Engineer: The target is a DUF2141 domain-containing protein from Persicobacter: MRTLITLILLSFACAAQAQSSLVVNVKGLSGPEGKVLFALFSTEEGFPKEWDKAYKQGNLSFSDGACRIVFDDLPEGTYAMMVAHDENDNGKIDTNFIGMPKEAVGISNYPKMGKPDFQKAKFTMNGQDKKTIEITVEKIFG

The starting binder is a nanobody: DVQLVESGGGLVQPGGSLRLSCAASESISDLWFMAWYRQGPGEQRELVAVILSDGGTDYADSVKGRFTISRDNAKNMVYLLMSNLRPEDTAVYYCNRGSSAPWGQGTQVTVSS

Co-folded model of the target and the binder:
């Protein structure tokens, strides 16, 4: 009497969520090395000042007058991004007497500095995208 | 490119007043802000006063209560009314719309004791 054990392998087909890759090239950095601070917002809430409400935030060191920030697993959606050159390496954006950044800052979709506005700054990530953007930093007050 | 021309500087005694003017070559109504800066002898240029597009203003502590920034969008003018001037206010005064905009020649203010 042969007992047939049928092993049924249940494979779960995980539908791959549409995920995007974003490369951010930061330009306008003064000096050959330093640190860049960034915040990637997925909603208007907290943009541009409340970085603890950003979808992602962090920092990167650079050594060639250029900085490249990579996000590999971005969900589909709308985003806006802030960057700052942390010239004194204190991990914070230093501000002047009116609470505006003293150091060079940049915003997505802002080829020239202007009043931060999420609707102007926003860009979309549409599944399987491999998007590259440039953000130029500059000092607001010169 | 917006050109800015500063005027109204001069020689004044301590306690005196001057009004500086900044004439813009193009409309200023859409600019995020306009600002006055100054650079004293051997010093770096410093921010003195800011006026935002919504009319909000702020000042460096060293001039607060003595200086008033204002703007006239119809004339494309920004003003700095300086009162109760002190010798330490001696500087070349510049207006600018910030960031990478070119600097004008400025206007000299001299407060002599």
């Amino acid at each position: 009497m042969r007992t047939l054990i049928t092993l049924i392998l249940l494979s779960f087909a995980c539908a791959a969520q549409a995920q995007s890759s974003l490369v951010v090239n930061v330009k306008g950095l003064s000096g050959p090395e330093g640190k860049v601070l960034f915040a990637l917002f997925s909603t208007e809430e907290g943009f541009p000042k409340e970085w603890d409400k950003a979808y992602k935030q962090g920092n990167l060191s650079f050594s060639d007058g250029a900085c490249r920030i990579v996000f590999d697993d971005l969900p589909e959606g709308t985003y806006a991004m802030m960057v700052a050159h942390d010239e004194n390496d204190n991990g914070k954006i230093d501000t002047n007497f009116i609470g505006m950044p003293k150091e060079a800052v940049g915003i997505s979709n802002y080829p020239k500095m202007g009043k931060p506005d999420f609707q102007k700054a926003k860009f979309t990530m549409n599944g399987q995208d491999k998007k590259t953007i440039e953000i130029t930093v500059e000092k607001i007050f010169g | 490119d917006v050109q800015l021309v500063e005027s109204g500087g001069g020689l004044v005694q301590p306690g005196g007043s001057l009004r500086l003017s900044c004439a813009a070559s193009e409309s200023i109504s859409d600019l995020w802000f306009m600002a006055w800066y100054r650079q004293g002898p051997g010093e770096q240029r410093e921010l003195v006063a800011v006026i935002l597009s919504d009319g909000g203003t702020d000042y460096a502590d060293s001039v607060k209560g003595r200086f008033t920034i204002s703007r006239d969008n119809a004339k494309n003018m920004v003003y700095l009314l300086m009162s109760n001037l002190r010798p330490e206010d001696t500087a070349v005064y510049y207006c600018n719309r910030g960031s990478s905009a070119p600097w004008g020649q400025g206007t000299q203010v001299t407060v002599s004791s």

How does it sit on the target?

Analyst: All structures and binding effects here are computed rather than measured. Numbering is sequential along each chain, with no antibody scheme.

The nanobody rests against largely hydrophobic loops. In CDR1, W32 lies against target M100, M113, G114, K115, P116 and I140, while F33 meets target I140 and F141. Framework L47 and CDR2 residues V50 and D58 together cover target F97, I98 and F141. Framework Y37 hydrogen-bonds to the backbone of target F141. In CDR3, S99 forms a backbone-to-backbone hydrogen bond with target I140, and R97 sits near the like charge of target K112.

Engineer: Pick the right word for the Y59V design's predicted binding: stronger or weaker?

Analyst: Stronger, by a wide margin. This CDR2 position only grazes target F97 with either side chain, but binder V50 now packs against F97. The smaller residue may let that patch settle, though the contacts hardly explain so large a gain. This design becomes the parent sequence, the best so far and the base for further mutations.

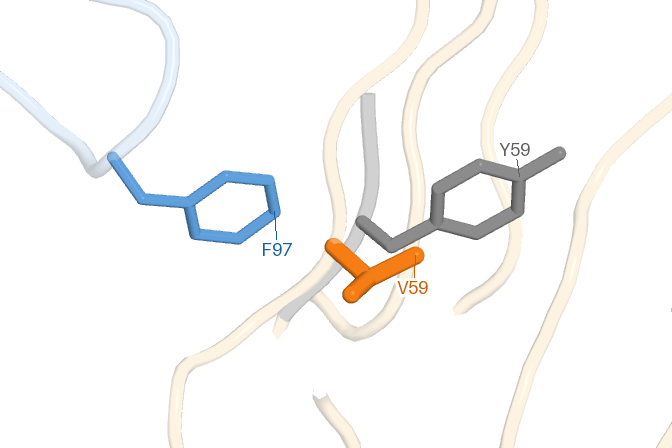
Y59V beside target F97, with the old side chain gray, the new one orange and the target's residues blue. Only one of the repeated predictions is pictured each time, with dashes for its possible hydrogen bonds; a bond that most other predictions lack is treated as absent in the text.

Engineer: Does the design with W32Y, F33I and S100R retain less predicted affinity than the parent sequence?

Analyst: Yes, far less, and it has no reliable pose. In the parent sequence, W32 and F33 cover target M100, I140 and their surroundings, while S100 in CDR3 only skims target K112 and E138. Shrinking both aromatics probably costs packing, and arginine might repel K112, but these effects cannot be separated.

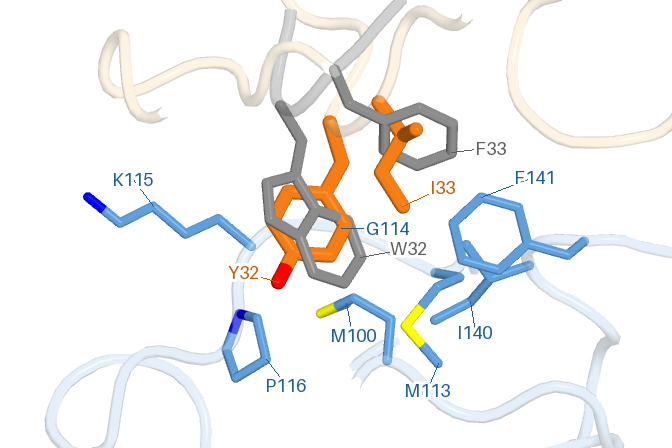
W32Y and F33I with target M100, M113 to P116, I140 and F141.

Engineer: Are V50K, L52F and S100L together expected to increase affinity?

Analyst: No, a large decrease is expected, with no dependable placement of the binder. V50 normally sits among target F97, I98 and F141, and nearby L52 leans on I98. Burying a lysine's charge there is a plausible cause, although the other mutations may contribute.

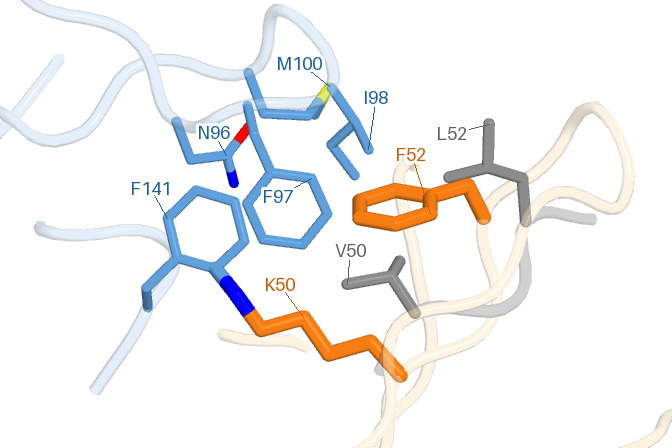
V50K and L52F with target F97, I98, M100 and F141.

Engineer: My colleague expects the design with D58K, V59Y and S99A to bind more poorly than the parent sequence. Is that the prediction?

Analyst: Yes, it is. K58 touches target F97 and I98 as aspartate does. A99 keeps the backbone bond to target I140 but loses serine's bond to the backbone of target K139. Binder F33, V50 and L52 also lose contact with target M100, F97 and I98, respectively. Undoing Y59V probably accounts for some of the decline.

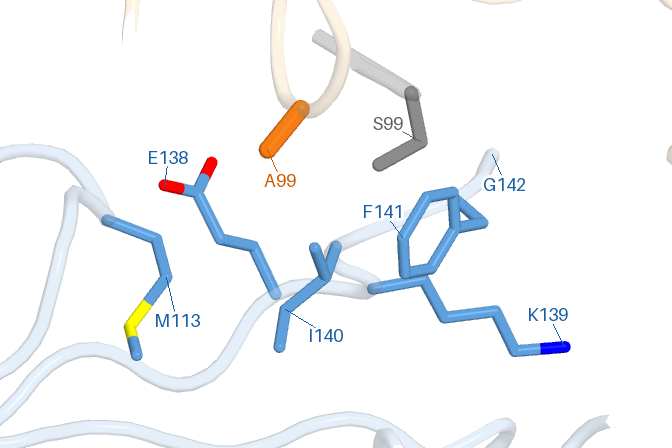
S99A with target M113 and E138 to G142.

Engineer: With L52S and D58E, is modelled binding stronger or weaker?

Analyst: Weaker. S52 scarcely reaches target I98, and E58 trades packing on target F97 for a hydrogen bond to target N96. The pose shifts: CDR1 gains contacts with target K115 and P101, but binder L47 leaves target F97 and F141, and W32 leaves target M100. The new contacts apparently do not repay the lost hydrophobic packing.

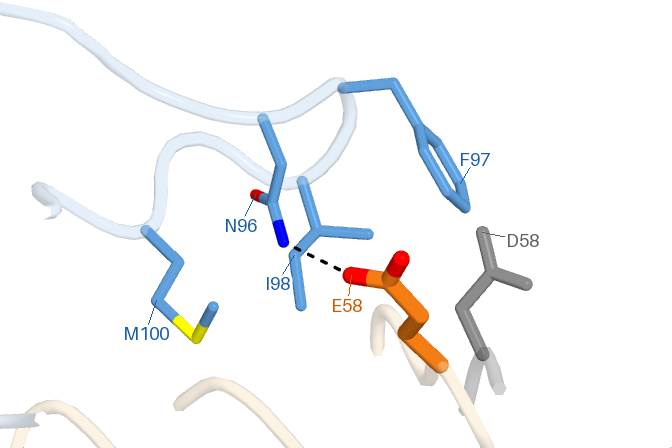
D58E with target N96, F97, I98 and M100.

Engineer: Does L52G alone leave less computed affinity than the parent sequence has?

Analyst: Yes, it leaves less. Glycine gives up leucine's packing on target I98, and the pose shifts with the same losses at binder L47 and W32. This suggests that L52 helps hold the whole nanobody in position.

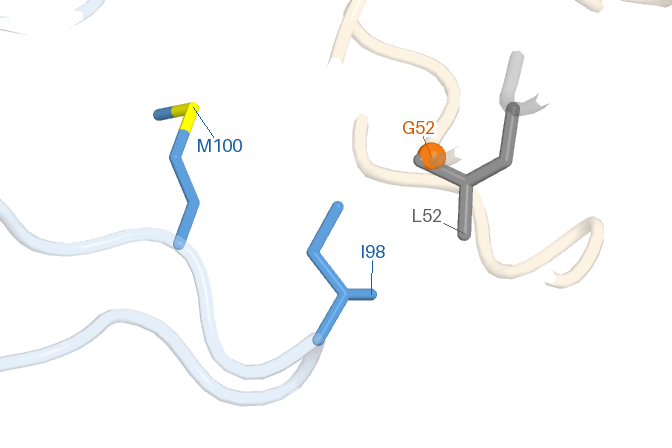
L52G with target I98 and M100.

Engineer: Should we expect W32F, V50W and G98V to raise affinity?

Analyst: No, a steep drop is expected, and no trustworthy pose emerges. Phenylalanine offers less surface to the target's M113 to P116 loop, while tryptophan may crowd target F97, I98 and F141. Binder G98, in CDR3, has only marginal contact with target I140 beforehand. This design alone cannot assign the blame.

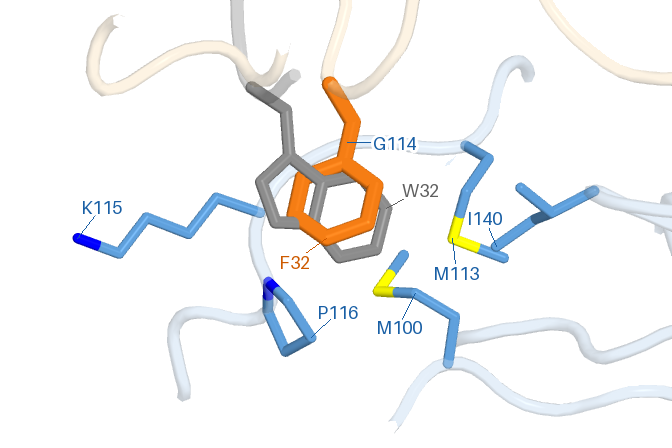
W32F with target M100, M113 to P116 and I140.

Engineer: Is it true, as my colleague thinks, that W32S binds more poorly than the parent sequence?

Analyst: Yes, it is predicted to bind far more poorly, with no convincing bound arrangement. Tryptophan's broad ring spans target M100, M113 to P116 and I140, which a small polar serine cannot do. As a lone mutation, this points to W32 as an anchor.

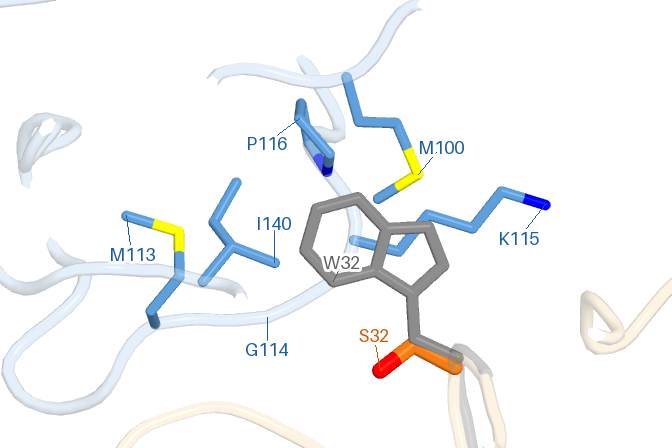
W32S laid onto the parent sequence's pose, with target M100, M113 to P116 and I140.

Engineer: Which word fits the predicted binding with D58G and S99A: stronger or weaker?

Analyst: Stronger, so both join the parent sequence. G58 only brushes target F97 and I98, where aspartate presses against them. A99 loses the bond to target K139 but keeps its backbone bond to target I140 and its packing on F141. Removing a charge beside hydrophobic residues may help, though neither mutation is tested alone.

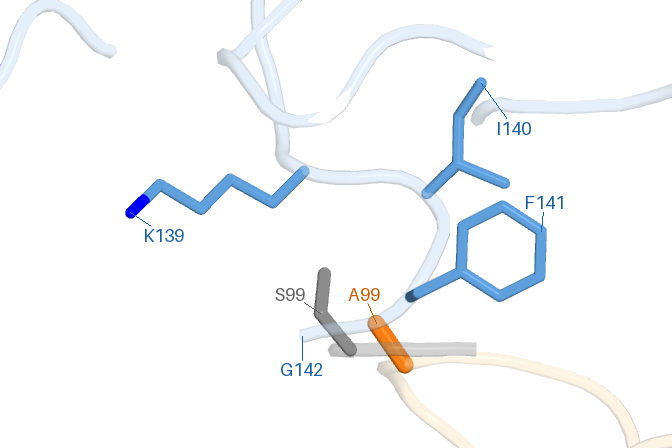
S99A with target K139, I140, F141 and G142.

Engineer: Does the T57I design retain less affinity than this parent sequence?

Analyst: No, its predicted affinity is about the same. Either side chain at this CDR2 position makes only glancing contact with target I98, so extra hydrophobicity seems to have little to work on. T57 stays.

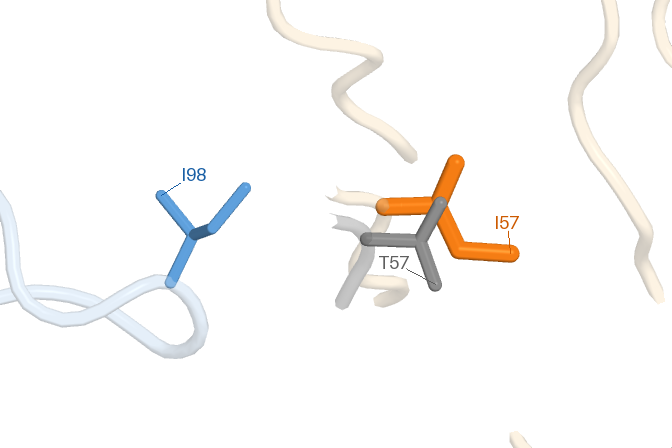
T57I beside target I98.

Engineer: Is V50W by itself expected to increase affinity?

Analyst: No, a large decrease is expected, and the binder cannot be placed with confidence. Valine fits among target F97, I98 and F141. Tryptophan is hydrophobic too, but probably much too bulky for that space.

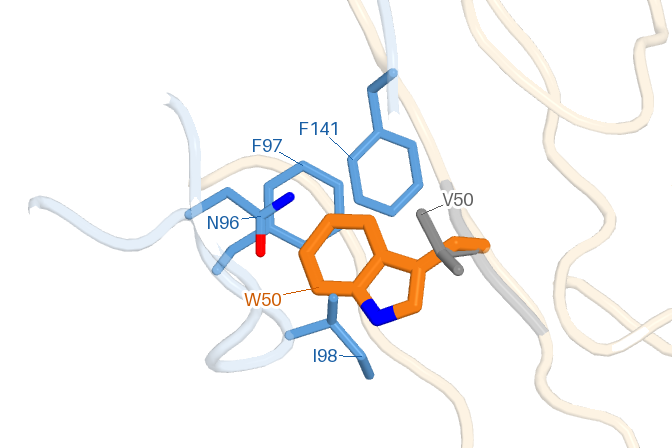
V50W laid onto the parent sequence's pose, with target N96, F97, I98 and F141.

Engineer: My colleague thinks F33L with V50L weakens binding. What is your opinion?

Analyst: The prediction agrees, and the loss is large. L33 keeps target F141 but loses the ring's contact with target I140. L50 meets the same target residues as valine, and binder L52 gains target M100. Lost aromatic packing and crowding at position 50 could both matter, though the contacts change little for such a fall.

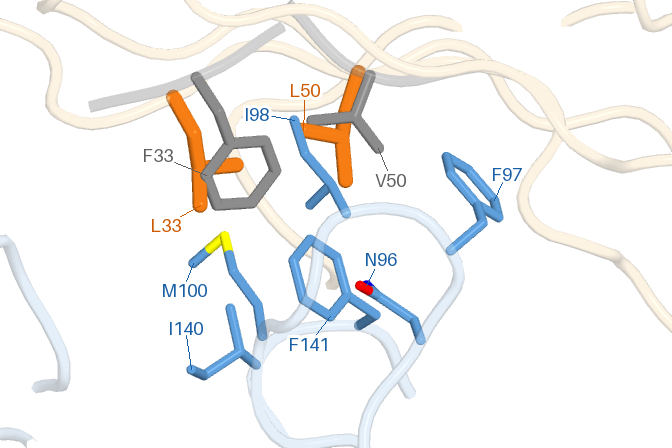
V50L and F33L with target F97, I98, M100, I140 and F141.

Engineer: Stronger or weaker for L52I, V59Y and A99S together?

Analyst: Weaker, as modelled. I52 only skims target I98, where leucine packs against it. S99 regains its bond to target K139, and binder Y37 moves its hydrogen bond from the backbone of target F141 to that of G142. Looser packing at 52 and the return of Y59 are the likelier costs.

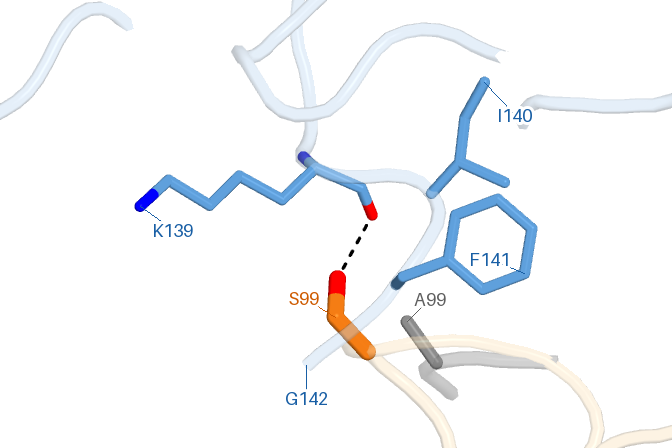
A99S with target K139, I140, F141 and G142.

Engineer: Does the design with V50M and S53W hold less affinity than the parent sequence?

Analyst: Yes, less is predicted. M50 keeps valine's partners and also reaches target M100. In CDR2, W53 replaces serine's hydrogen bond to target K115 with packing, and binder Y37 again switches to target G142. Crowding at 50 or the lost bond to K115 may outweigh the added contact.

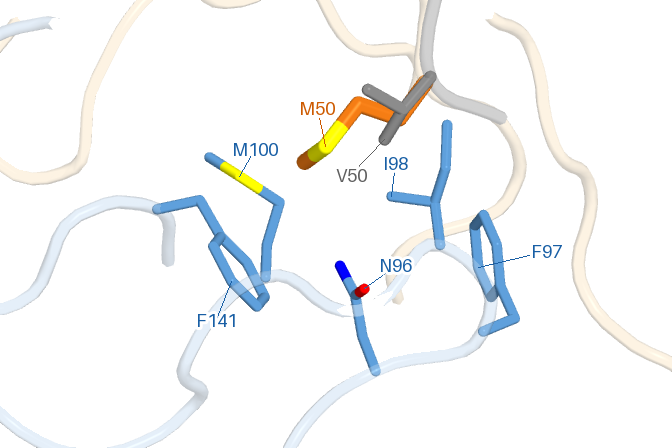
V50M with target N96, F97, I98, M100 and F141.

Engineer: Is G58S expected to improve affinity?

Analyst: No, a decrease is expected. Serine makes closer contact with target F97 and I98, but binder L52 loses I98, and Y37 loses its bond to target F141. Even a small side chain here may keep the surrounding residues from seating well.

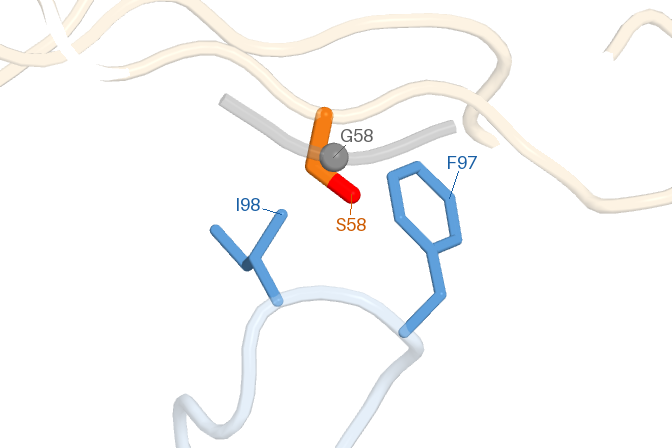
G58S with target F97 and I98.

Engineer: My colleague suspects that the design with F33Y, T57W and G98K binds more poorly than the parent sequence. Is that so?

Analyst: No, it is predicted to bind more strongly, and all three mutations carry forward. Y33 keeps the ring's packing on target I140 and F141 and adds a hydrogen bond to the I140 backbone. W57 and K98 remain peripheral, just brushing target I98 and I140, respectively. Binder Y37 moves its bond to target G142, and both Y37 and framework W103 pack against that residue. The tyrosine hydroxyl is an attractive explanation, but its contribution is not isolated.

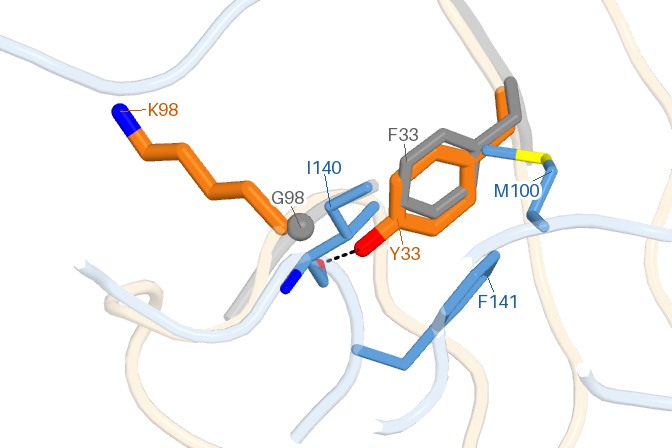
F33Y and G98K with target M100, I140 and F141.

Engineer: Pick the word for Y33A's computed binding: stronger or weaker?

Analyst: Weaker. Alanine touches target M100 and F141 but loses both the packing and the hydrogen bond at target I140. Binder W103 also leaves target G142. New contacts, including a salt bridge from binder K98 to target E138, apparently cannot replace the tyrosine.

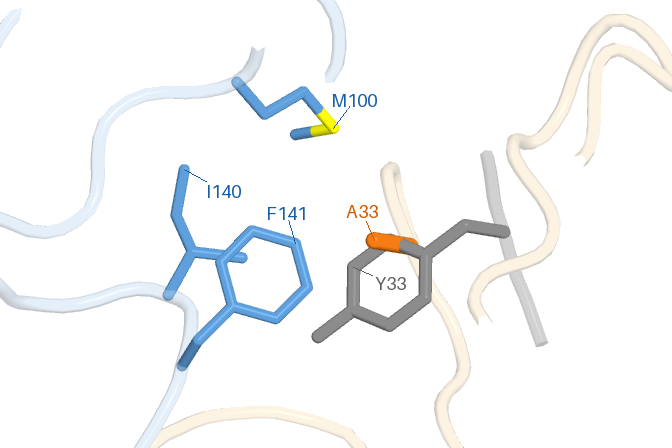
Y33A with target M100, I140 and F141.

Engineer: Does the design with Y33H and G58L retain less affinity than the parent sequence?

Analyst: Yes, far less in the prediction. H33 preserves tyrosine's contacts, L58 presses on target I98, and binder K98 pairs with target E138. However, binder Y37, L47 and V50 lose packing on target G142, F141 and F97, respectively. Bulk at 58 is a reasonable suspect given G58S, but histidine may share the cost.

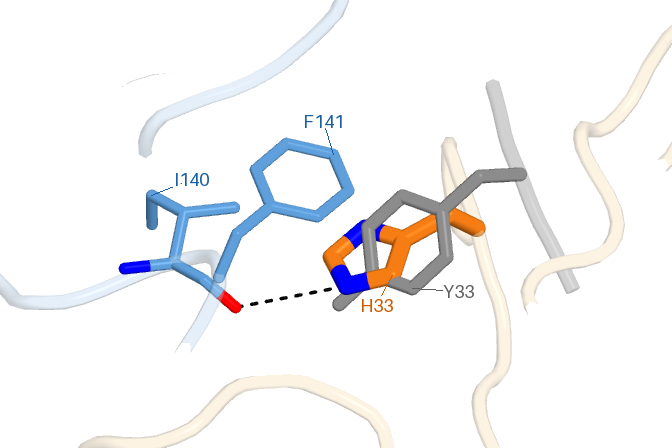
Y33H with target I140 and F141.

Engineer: Which design is best overall?

Analyst: The one carrying F33Y, T57W, D58G, Y59V, G98K and S99A. Its interface is confidently modelled, and its predicted binding is far better than at the start: DVQLVESGGGLVQPGGSLRLSCAASESISDLWYMAWYRQGPGEQRELVAVILSDGGWGVADSVKGRFTISRDNAKNMVYLLMSNLRPEDTAVYYCNRKASAPWGQGTQVTVSS

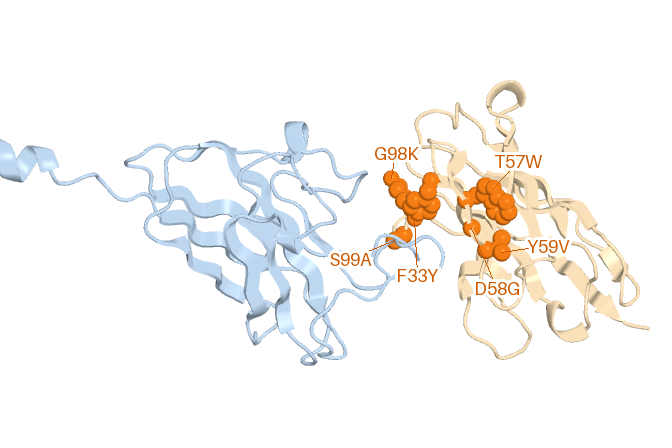
The final complex, with the target pale blue, the binder pale orange and side chains that differ from the start as orange spheres.

Engineer: What does this target want from a binder?

Analyst: The predictions favor closely fitted hydrophobic packing around target F97, I98, I140 and F141, with hydrogen bonds to the target's C-terminal backbone. On the binder, that means a broad tryptophan at 32, an aromatic at 33 (tyrosine in the best design), compact valine at 50 and leucine at 52. Glycine is favored at 58 and valine at 59, despite little direct contact. Y37, L47, A60, W103 and the backbone at 99 support the interface, though those framework residues are never varied. The separate value of W57, K98 and A99 is unresolved.

The predictions argue against shrinking 32, 33 or 52, adding bulk or charge at 50 or 58, and restoring tyrosine at 59. They favor a good fit across the interface over extra contact at any one position.